# Mutating a minibinder against a Polaribacter ECF-type sigma factor sensor

The target was the sensor of an ECF-type sigma factor from Polaribacter, possibly just one domain of it.

Target sequence: MKTLITCLFLTITFGFSSIAQERNESREKIKALKIAYLTEQLALTTNEAEKFWPIYNAFDKEQHELRSKQRFEMRKALRKEGAYDAMDEKEAEKLINLKLATDKQLHESEKEFIQKISSIISFKKIIKLQMAEIEFGRKLLKKYNQRDKKE

Starting minibinder: EGVFESEDELQILLVFNPGNPPQFIFDVAIEIIAILDNPEKYSPETLELARKQLRYLEKAMEKIVSQ

Predicted starting complex, target first:
Amino acid sequence: MKTLITCLFLTITFGFSSIAQERNESREKIKALKIAYLTEQLALTTNEAEKFWPIYNAFDKEQHELRSKQRFEMRKALRKEGAYDAMDEKEAEKLINLKLATDKQLHESEKEFIQKISSIISFKKIIKLQMAEIEFGRKLLKKYNQRDKKE
Amino acid sequence: EGVFESEDELQILLVFNPGNPPQFIFDVAIEIIAILDNPEKYSPETLELARKQLRYLEKAMEKIVSQ
Repeated sequence: MKTLITCLFLTITFGFSSIAQERNESREKIKALKIAYLTEQLALTTNEAEKFWPIYNAFDKEQHELRSKQRFEMRKALRKEGAYDAMDEKEAEKLINLKLATDKQLHESEKEFIQKISSIISFKKIIKLQMAEIEFGRKLLKKYNQRDKKE
Repeated sequence: EGVFESEDELQILLVFNPGNPPQFIFDVAIEIIAILDNPEKYSPETLELARKQLRYLEKAMEKIVSQ
């Protein structure tokens, strides 16, 4: 009885750890694909890449955190109140103000990024970066939706 | 929690997401793909909802960039 309970506990703990590690591996795989794609699209030299990536990674993290924070608050409001129809005017005003504040923060973050990176890559490469980020997202979505159809 | 409760929730979040809608779609797609890459860890209902939402995200992305 003790041995069976111990085995069950170890199985549950291992399974939970394995799930978290596998999800992180999926995200790291996609990040590696994105890095390879952007390096190619921007034609980054070794010297450019060494300076670019630390700055880009910090910027990308900050952008993701700002968007995720606003998304989390919106989802919390929609689920807690049951839906859009149950949302009162004060909650709606708070979410609109949060969106406006977040837009301002995203803008300032991007402005700082462009200021830092413009000494490393040209403004034409900065435009290419923005185009390539959208195209990577499109390719990724198509790849995974085609894969799922075959299964 | 990368899977939405309904298509209405997703559409509202797309409207209210700050900044650049393609980046919001990409952020959510990453979370859904992480679920689909680990299918043995989720219910069939969760996986089917994730697949449906990923298809919706692709349609939304194509609509935005084709404008």

Every structure and outcome here was computed, and none was measured.

## Candidate 1: Ile12Leu, Phe16Leu, Pro18Glu

Together, the binder mutations Ile12Leu, Phe16Leu and Pro18Glu left predicted binding about unchanged. In helix 1, Leu12 kept the contact with target Leu78 and also reached Tyr84. In the following loop, Leu16 stayed against target Met74, traded Ile96 for Leu95 and lost the backbone hydrogen bond to Gln70. Glu18 only grazed target Lys99, whereas the proline had rested on Gln70, Thr102 and Leu106. The starting design remained the current lead.

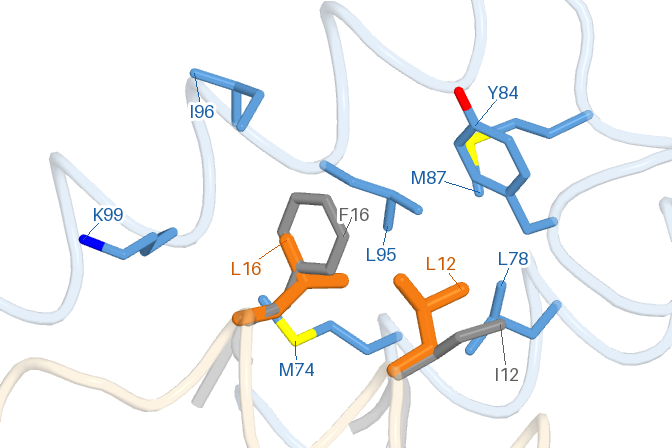
Phe16Leu and Ile12Leu near target Met74, Leu78, Tyr84 and Leu95, with old side chains gray, new ones orange and target residues blue. Only one of the repeated predictions is pictured each time, with dashes for its possible hydrogen bonds; the text goes by what most predictions agree on, which may be fewer bonds.

## Candidate 2: Ile33Asp, Asp37Asn, Arg51Thr

Ile33Asp, Asp37Asn and Arg51Thr were predicted to impair binding severely. In helix 2, Ile33 had sat against target Ile30, Leu140 and Tyr144; the aspartate kept only Tyr144 and paired with Arg147. Asn37 lost the aspartate's salt bridge to target Arg147 and its hydrogen bonds to Ser26 and Tyr144, while Thr51 in helix 3 drew back from target Asp148. Putting a charge on a hydrophobic patch while dismantling the polar network beside it was probably costly, though the shares cannot be separated.

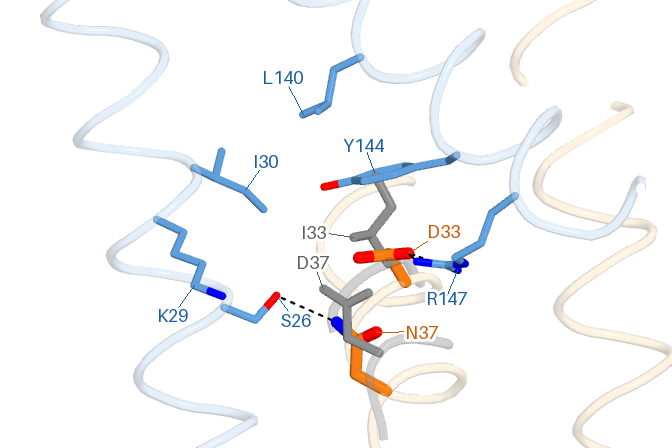
Ile33Asp and Asp37Asn among target Ser26, Ile30, Leu140, Tyr144 and Arg147.

## Candidate 3: Leu36Phe

Leu36Phe made a poorer predicted binder. The helix 2 leucine had only brushed target Asp148, and the phenylalanine lay against it, while neighboring binder Asp37 lost its packing with target Tyr144. An aromatic ring offers a carboxylate little, and its bulk may have disturbed a more useful contact next door.

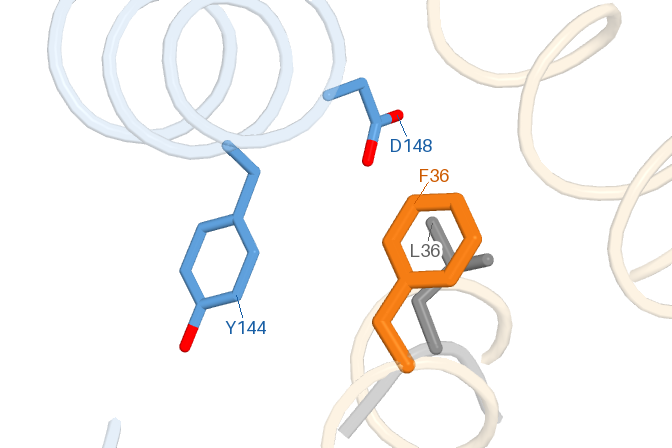
Leu36Phe beside target Tyr144 and Asp148.

## Candidate 4: Gly2Pro

With Gly2Pro, the design scored level with the current lead. This glycine in the N-terminal loop had hardly reached target Arg75, and the proline made no lasting contact. Restricting the backbone here seemed to matter little.

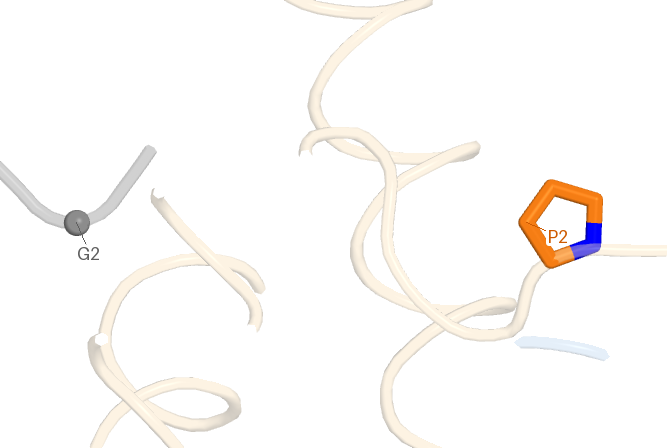
Gly2Pro, with the old binder laid onto the new pose and no target residue near enough to draw.

## Candidate 5: Pro18Lys

Pro18Lys had no appreciable effect on predicted binding. The lysine gave up the proline's packing against target Gln70, Thr102 and Leu106 and found no steady partner, while binder Pro22 gained contact with target Ile134. As in candidate 1, the proline's contacts appeared dispensable.

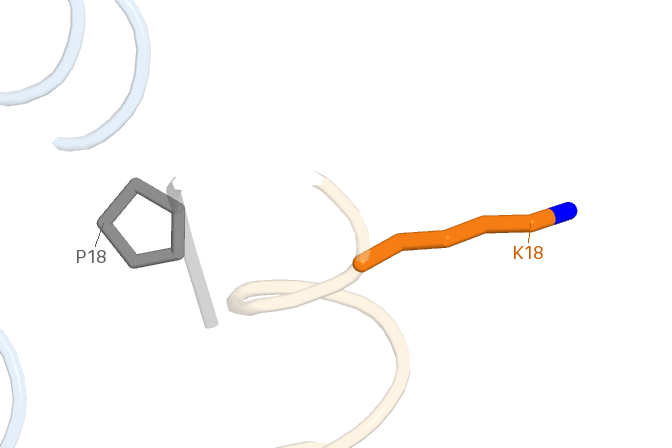
Pro18Lys, with the old binder superposed on the new pose and no target residue close enough to show.

## Candidate 6: Glu1Asp, Glu58Asp, Glu62His

The combination of Glu1Asp, Glu58Asp and Glu62His was predicted to destabilize the complex. Asp1 exchanged a backbone hydrogen bond to target Arg75 for a salt bridge. In helix 3, the shorter Asp58 kept target Leu141 and the hydrogen bond to Asn145 but no longer reached Lys142, and His62 lost the salt bridge to Arg138. The helix 3 losses were the likelier cause, since long acidic side chains suit this basic stretch of the target.

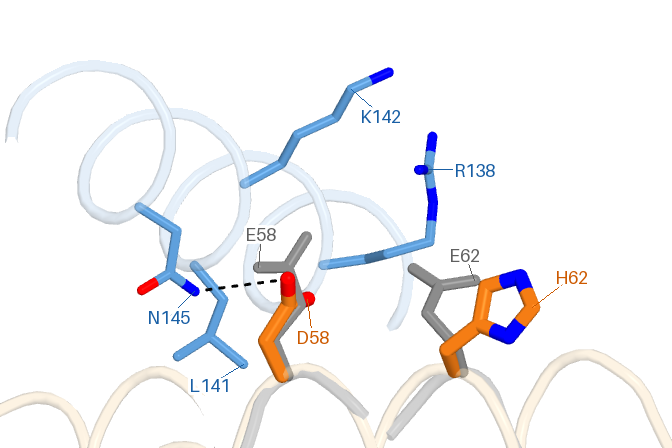
Glu58Asp and Glu62His opposite target Arg138, Leu141, Lys142 and Asn145.

## Candidate 7: Glu1Leu, Gln23Ala, Glu31Asp

Glu1Leu, Gln23Ala and Glu31Asp were predicted to improve binding, and this candidate became the current lead. Leu1 lost the backbone hydrogen bond to target Arg75, while Ala23 in helix 2 still touched Arg67. Asp31 kept a salt bridge to target Arg27 and switched its other partner from Arg23 to Arg71. Binder Asp27 also gained a hydrogen bond to target His64. Helix 2 may have settled better against these basic residues, but no single mutation could be credited.

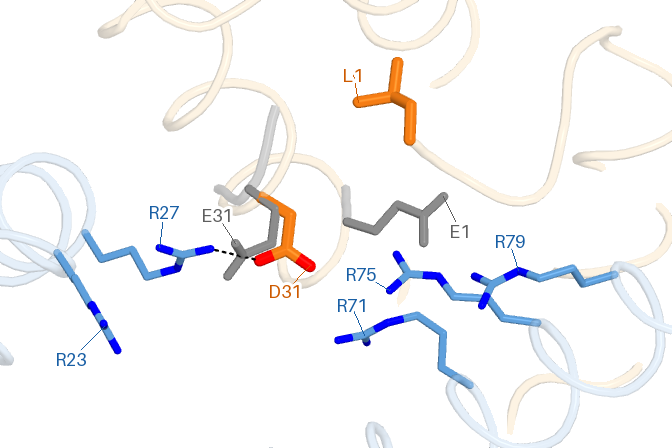
Glu31Asp and Glu1Leu with target Arg23, Arg27, Arg71, Arg75 and Arg79.

## Candidate 8: Leu13Gln

Leu13Gln scored above the current lead and replaced it. The helix 1 leucine had packed against target Met74 and Leu78. Glutamine kept Met74, lay along Arg71 and hydrogen-bonded to that residue's backbone. Its methylenes could still pack while its amide made a bond that leucine cannot, which probably explains the gain.

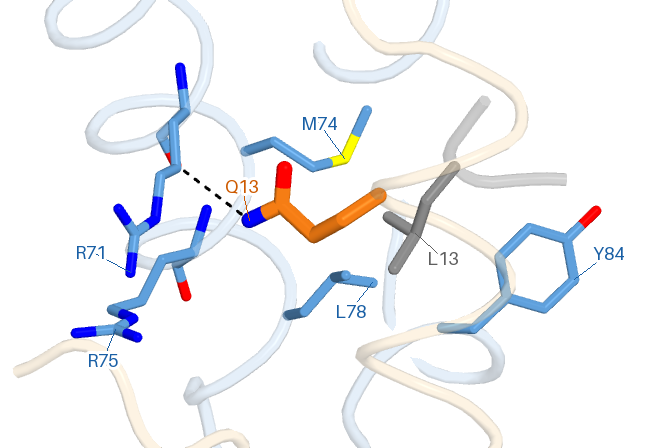
Leu13Gln near target Arg71, Met74, Arg75 and Leu78.

## Candidate 9: Phe26Met

Predicted binding was essentially the same after Phe26Met, so the lead was kept. In helix 2, the ring had covered target Phe136, Gly137 and Leu140. Methionine shifted from Phe136 to Leu141, which binder Ala29 ceased to touch. This hydrophobic surface apparently accepted a flexible chain as readily as a ring.

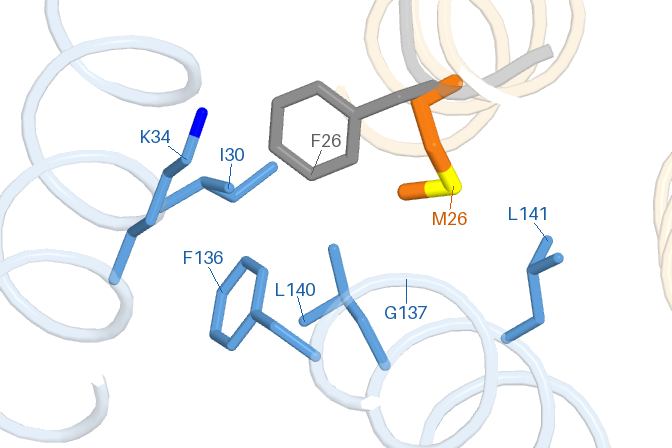
Phe26Met against target Phe136, Gly137, Leu140 and Leu141.

## Candidate 10: Pro18Tyr, Ala29Ile, Glu45His

Carrying Pro18Tyr, Ala29Ile and Glu45His, this candidate scored below the current lead. Tyr18 lost the proline's contacts, and position 45 in helix 3 stayed clear of the target. Ile29 in helix 2 added target Leu140 to its contact with Leu141, but binder Phe26 lost Leu140, and binder Glu9 lost its salt bridge to target Arg79. Because earlier replacements of Pro18 were tolerated, crowding by Ile29 was a plausible, unproven explanation.

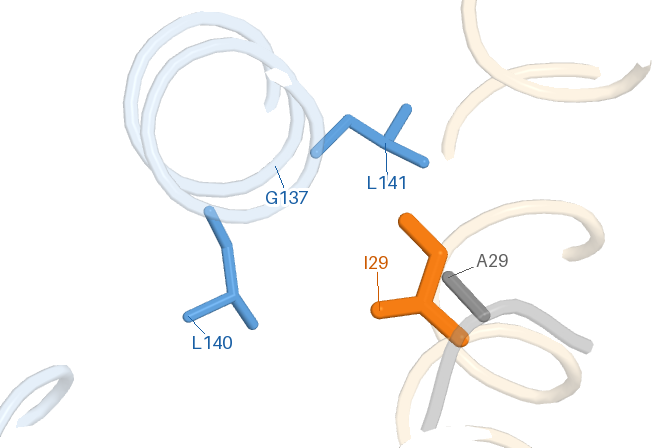
Ala29Ile facing target Gly137, Leu140 and Leu141.

## Candidate 11: Leu1Tyr, Phe16Asn, Leu54Ile

Leu1Tyr, Phe16Asn and Leu54Ile gave neither a better nor a poorer predicted binder. Tyr1 lost a backbone hydrogen bond to target Arg71 and merely skimmed Arg79. Asn16 kept target Met74 and made a backbone hydrogen bond to Gln70, but let go of Ile96 and Lys99. In helix 3, Ile54 preserved the packing against target Leu141, Tyr144 and Asn145, though not the backbone bond to Asn145. A new salt bridge from binder Arg51 to target Asp148 may have offset some losses.

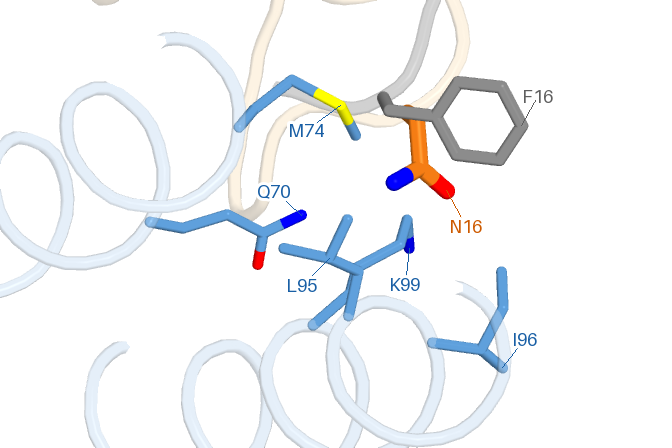
Phe16Asn near target Gln70, Met74, Ile96 and Lys99.

## Candidate 12: Glu5Asp, Gln13Ile, Glu40Leu

Glu5Asp, Gln13Ile and Glu40Leu were together predicted to impair binding. In the N-terminal loop, the shorter Asp5 lost the salt bridge to target Arg79. Ile13 packed against target Met74, Arg75 and Leu78 but could not keep glutamine's hydrogen bond to the Arg71 backbone. Loop position 40 had no steady contact either way. The result agreed with candidate 8 in favoring glutamine at 13, although Asp5 may have contributed.

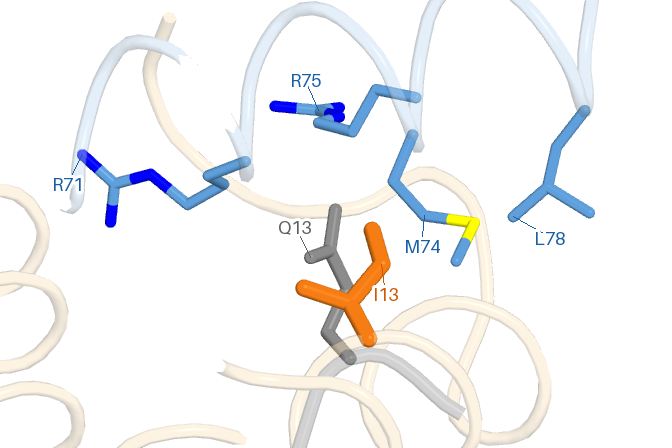
Gln13Ile beside target Arg71, Met74, Arg75 and Leu78.

## Candidate 13: Pro18Ala

Pro18Ala left the predicted stability of the complex about where it was. Alanine retained none of the proline's packing against target Arg67, Gln70, Thr102 and Leu106, while nearby binder Phe16 gained a backbone hydrogen bond to target Gln70. The loop seemed able to adjust without the proline.

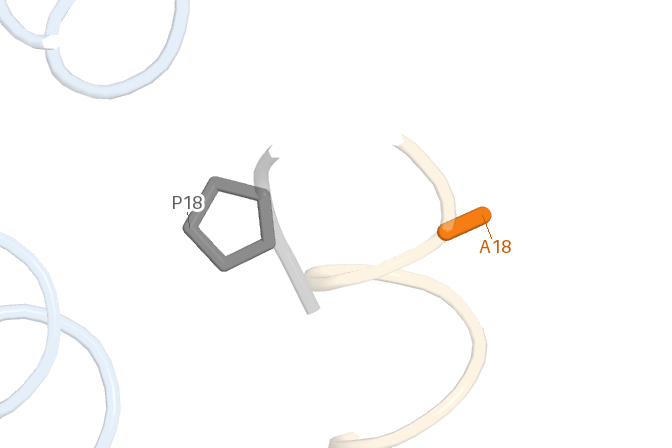
Pro18Ala, with the old binder laid onto the new pose and no target residue within drawing range.

## Candidate 14: Phe24Leu, Glu40Ala, Lys41Asn

After Phe24Leu, Glu40Ala and Lys41Asn, the design scored on a par with the current lead, which stayed in place. Leu24 in helix 2 rested on target Arg71 as the ring had, suggesting that aliphatic packing sufficed. In the loop, position 40 remained away from the target, and Asn41 lost only fleeting contacts with target Ser18 and Glu22.

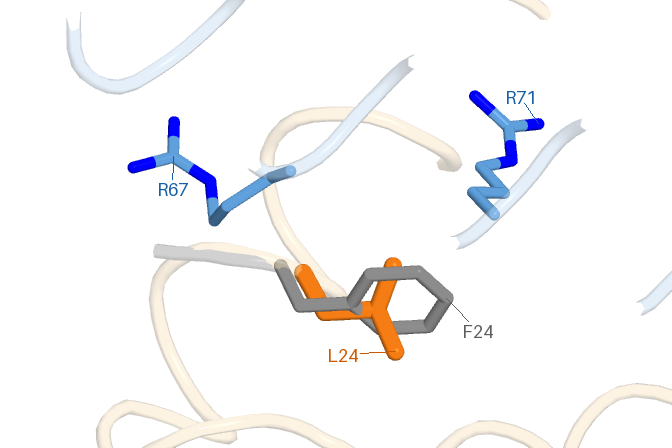
Phe24Leu next to target Arg67 and Arg71.

## Candidate 15: Phe26Met, Ala34Asp, Met61Tyr

Phe26Met, Ala34Asp and Met61Tyr were predicted to stabilize the complex, making this the current lead. Met26 repeated its contacts from candidate 9. In helix 2, Asp34 hydrogen-bonded to target Ser26, which alanine had scarcely reached. In helix 3, Tyr61 kept methionine's contacts with target Arg138 and Leu141, extended over Ile134 and Gly137, and hydrogen-bonded to the Ile134 backbone. Since Phe26Met alone was neutral, the gain probably came from Asp34, Tyr61 or the combination.

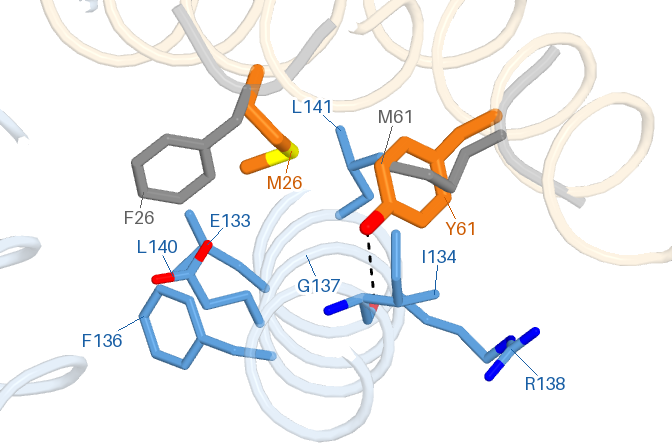
Met61Tyr and Phe26Met along target Ile134, Gly137, Arg138, Leu140 and Leu141.

## Candidate 16: Phe4Tyr, Leu54Asn, Glu58Tyr

Phe4Tyr, Leu54Asn and Glu58Tyr produced a far poorer predicted binder. Tyr4 swapped a backbone hydrogen bond to target Arg79 for a hydrogen bond to Arg71 and packing on Arg75, and binder Glu5 moved its salt bridge from Arg71 to Arg79. Asn54 bonded to the backbone of target Tyr144 but lost leucine's packing against Tyr144 and Asn145. Tyr58 still packed but lacked glutamate's charge and its hydrogen bond to target Asn145. A weakened helix 3 grip was a likely cause, though the rearranged N-terminal loop may have shared the blame.

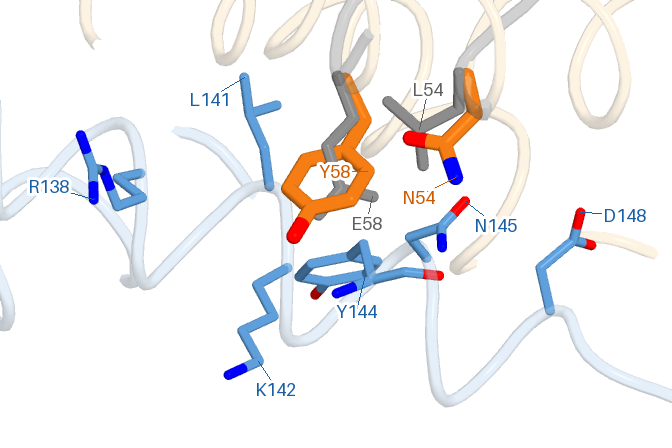
Glu58Tyr and Leu54Asn opposite target Leu141, Lys142, Tyr144 and Asn145.

## Candidate 17: Phe4Asp

Phe4Asp scored below the current lead. Residue 4 kept its backbone hydrogen bond to target Arg79, so its own contacts did not explain the drop. However, binder Glu5 stopped packing against target Arg71, and binder Gln13 lost its bond to the Arg71 backbone. The phenylalanine may have helped hold this end of the binder in position.

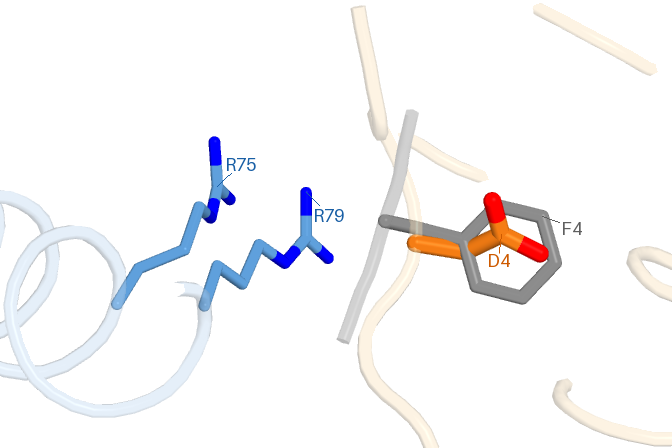
Phe4Asp near target Arg75 and Arg79.

## The final design and what the target wants

Candidate 15 was the best overall, carrying Glu1Leu, Leu13Gln, Gln23Ala, Phe26Met, Glu31Asp, Ala34Asp and Met61Tyr. It was a far better predicted binder than the starting design, and its interface was modelled with confidence.

Final sequence: LGVFESEDELQIQLVFNPGNPPAFIMDVAIDIIDILDNPEKYSPETLELARKQLRYLEKAYEKIVSQ

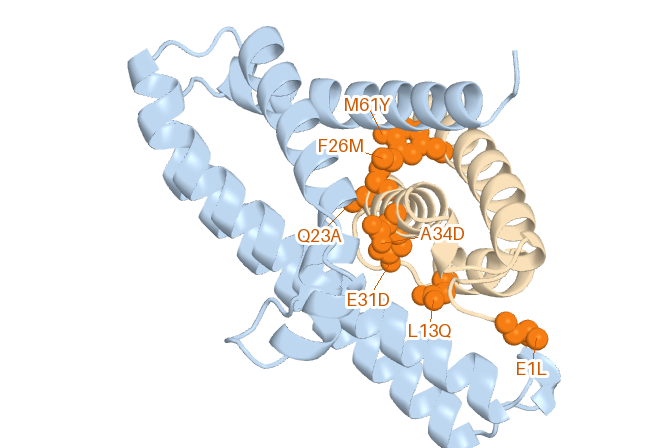
The final complex, with the target pale blue, the binder pale orange and side chains that differ from the start as orange spheres.

The predictions favored a hydrophobic center, with binder Met26 or Phe26, Ile30, Ile33 and Leu54 or Ile54 covering the surface around target Ile30, Leu140, Leu141 and Tyr144. They also favored side chains that both pack and hydrogen-bond to the target's backbone: Gln13 at target Arg71, the only gain isolated to one mutation, and probably Tyr61 at target Ile134.

Around that center, the favored designs met a basic target with acids. Binder Glu5, Glu9, Asp27 and Asp31 engaged target Arg67, Arg71, Arg75 and Arg79. Binder Asp34 and Asp37 held target Ser26, with Asp37 also bridging to Arg147, while binder Glu58 and Glu62 faced target Lys142, Asn145 and Arg138. Binder positions 2, 16, 18 and 24 tolerated substitution.

The predictions argued against phenylalanine at binder position 36 and aspartate at 4. On the less direct evidence of combined mutations, they also disfavored polar residues at 33 and 54, extra bulk at 29, and shortening or neutralizing the acids at 5, 37, 58 and 62.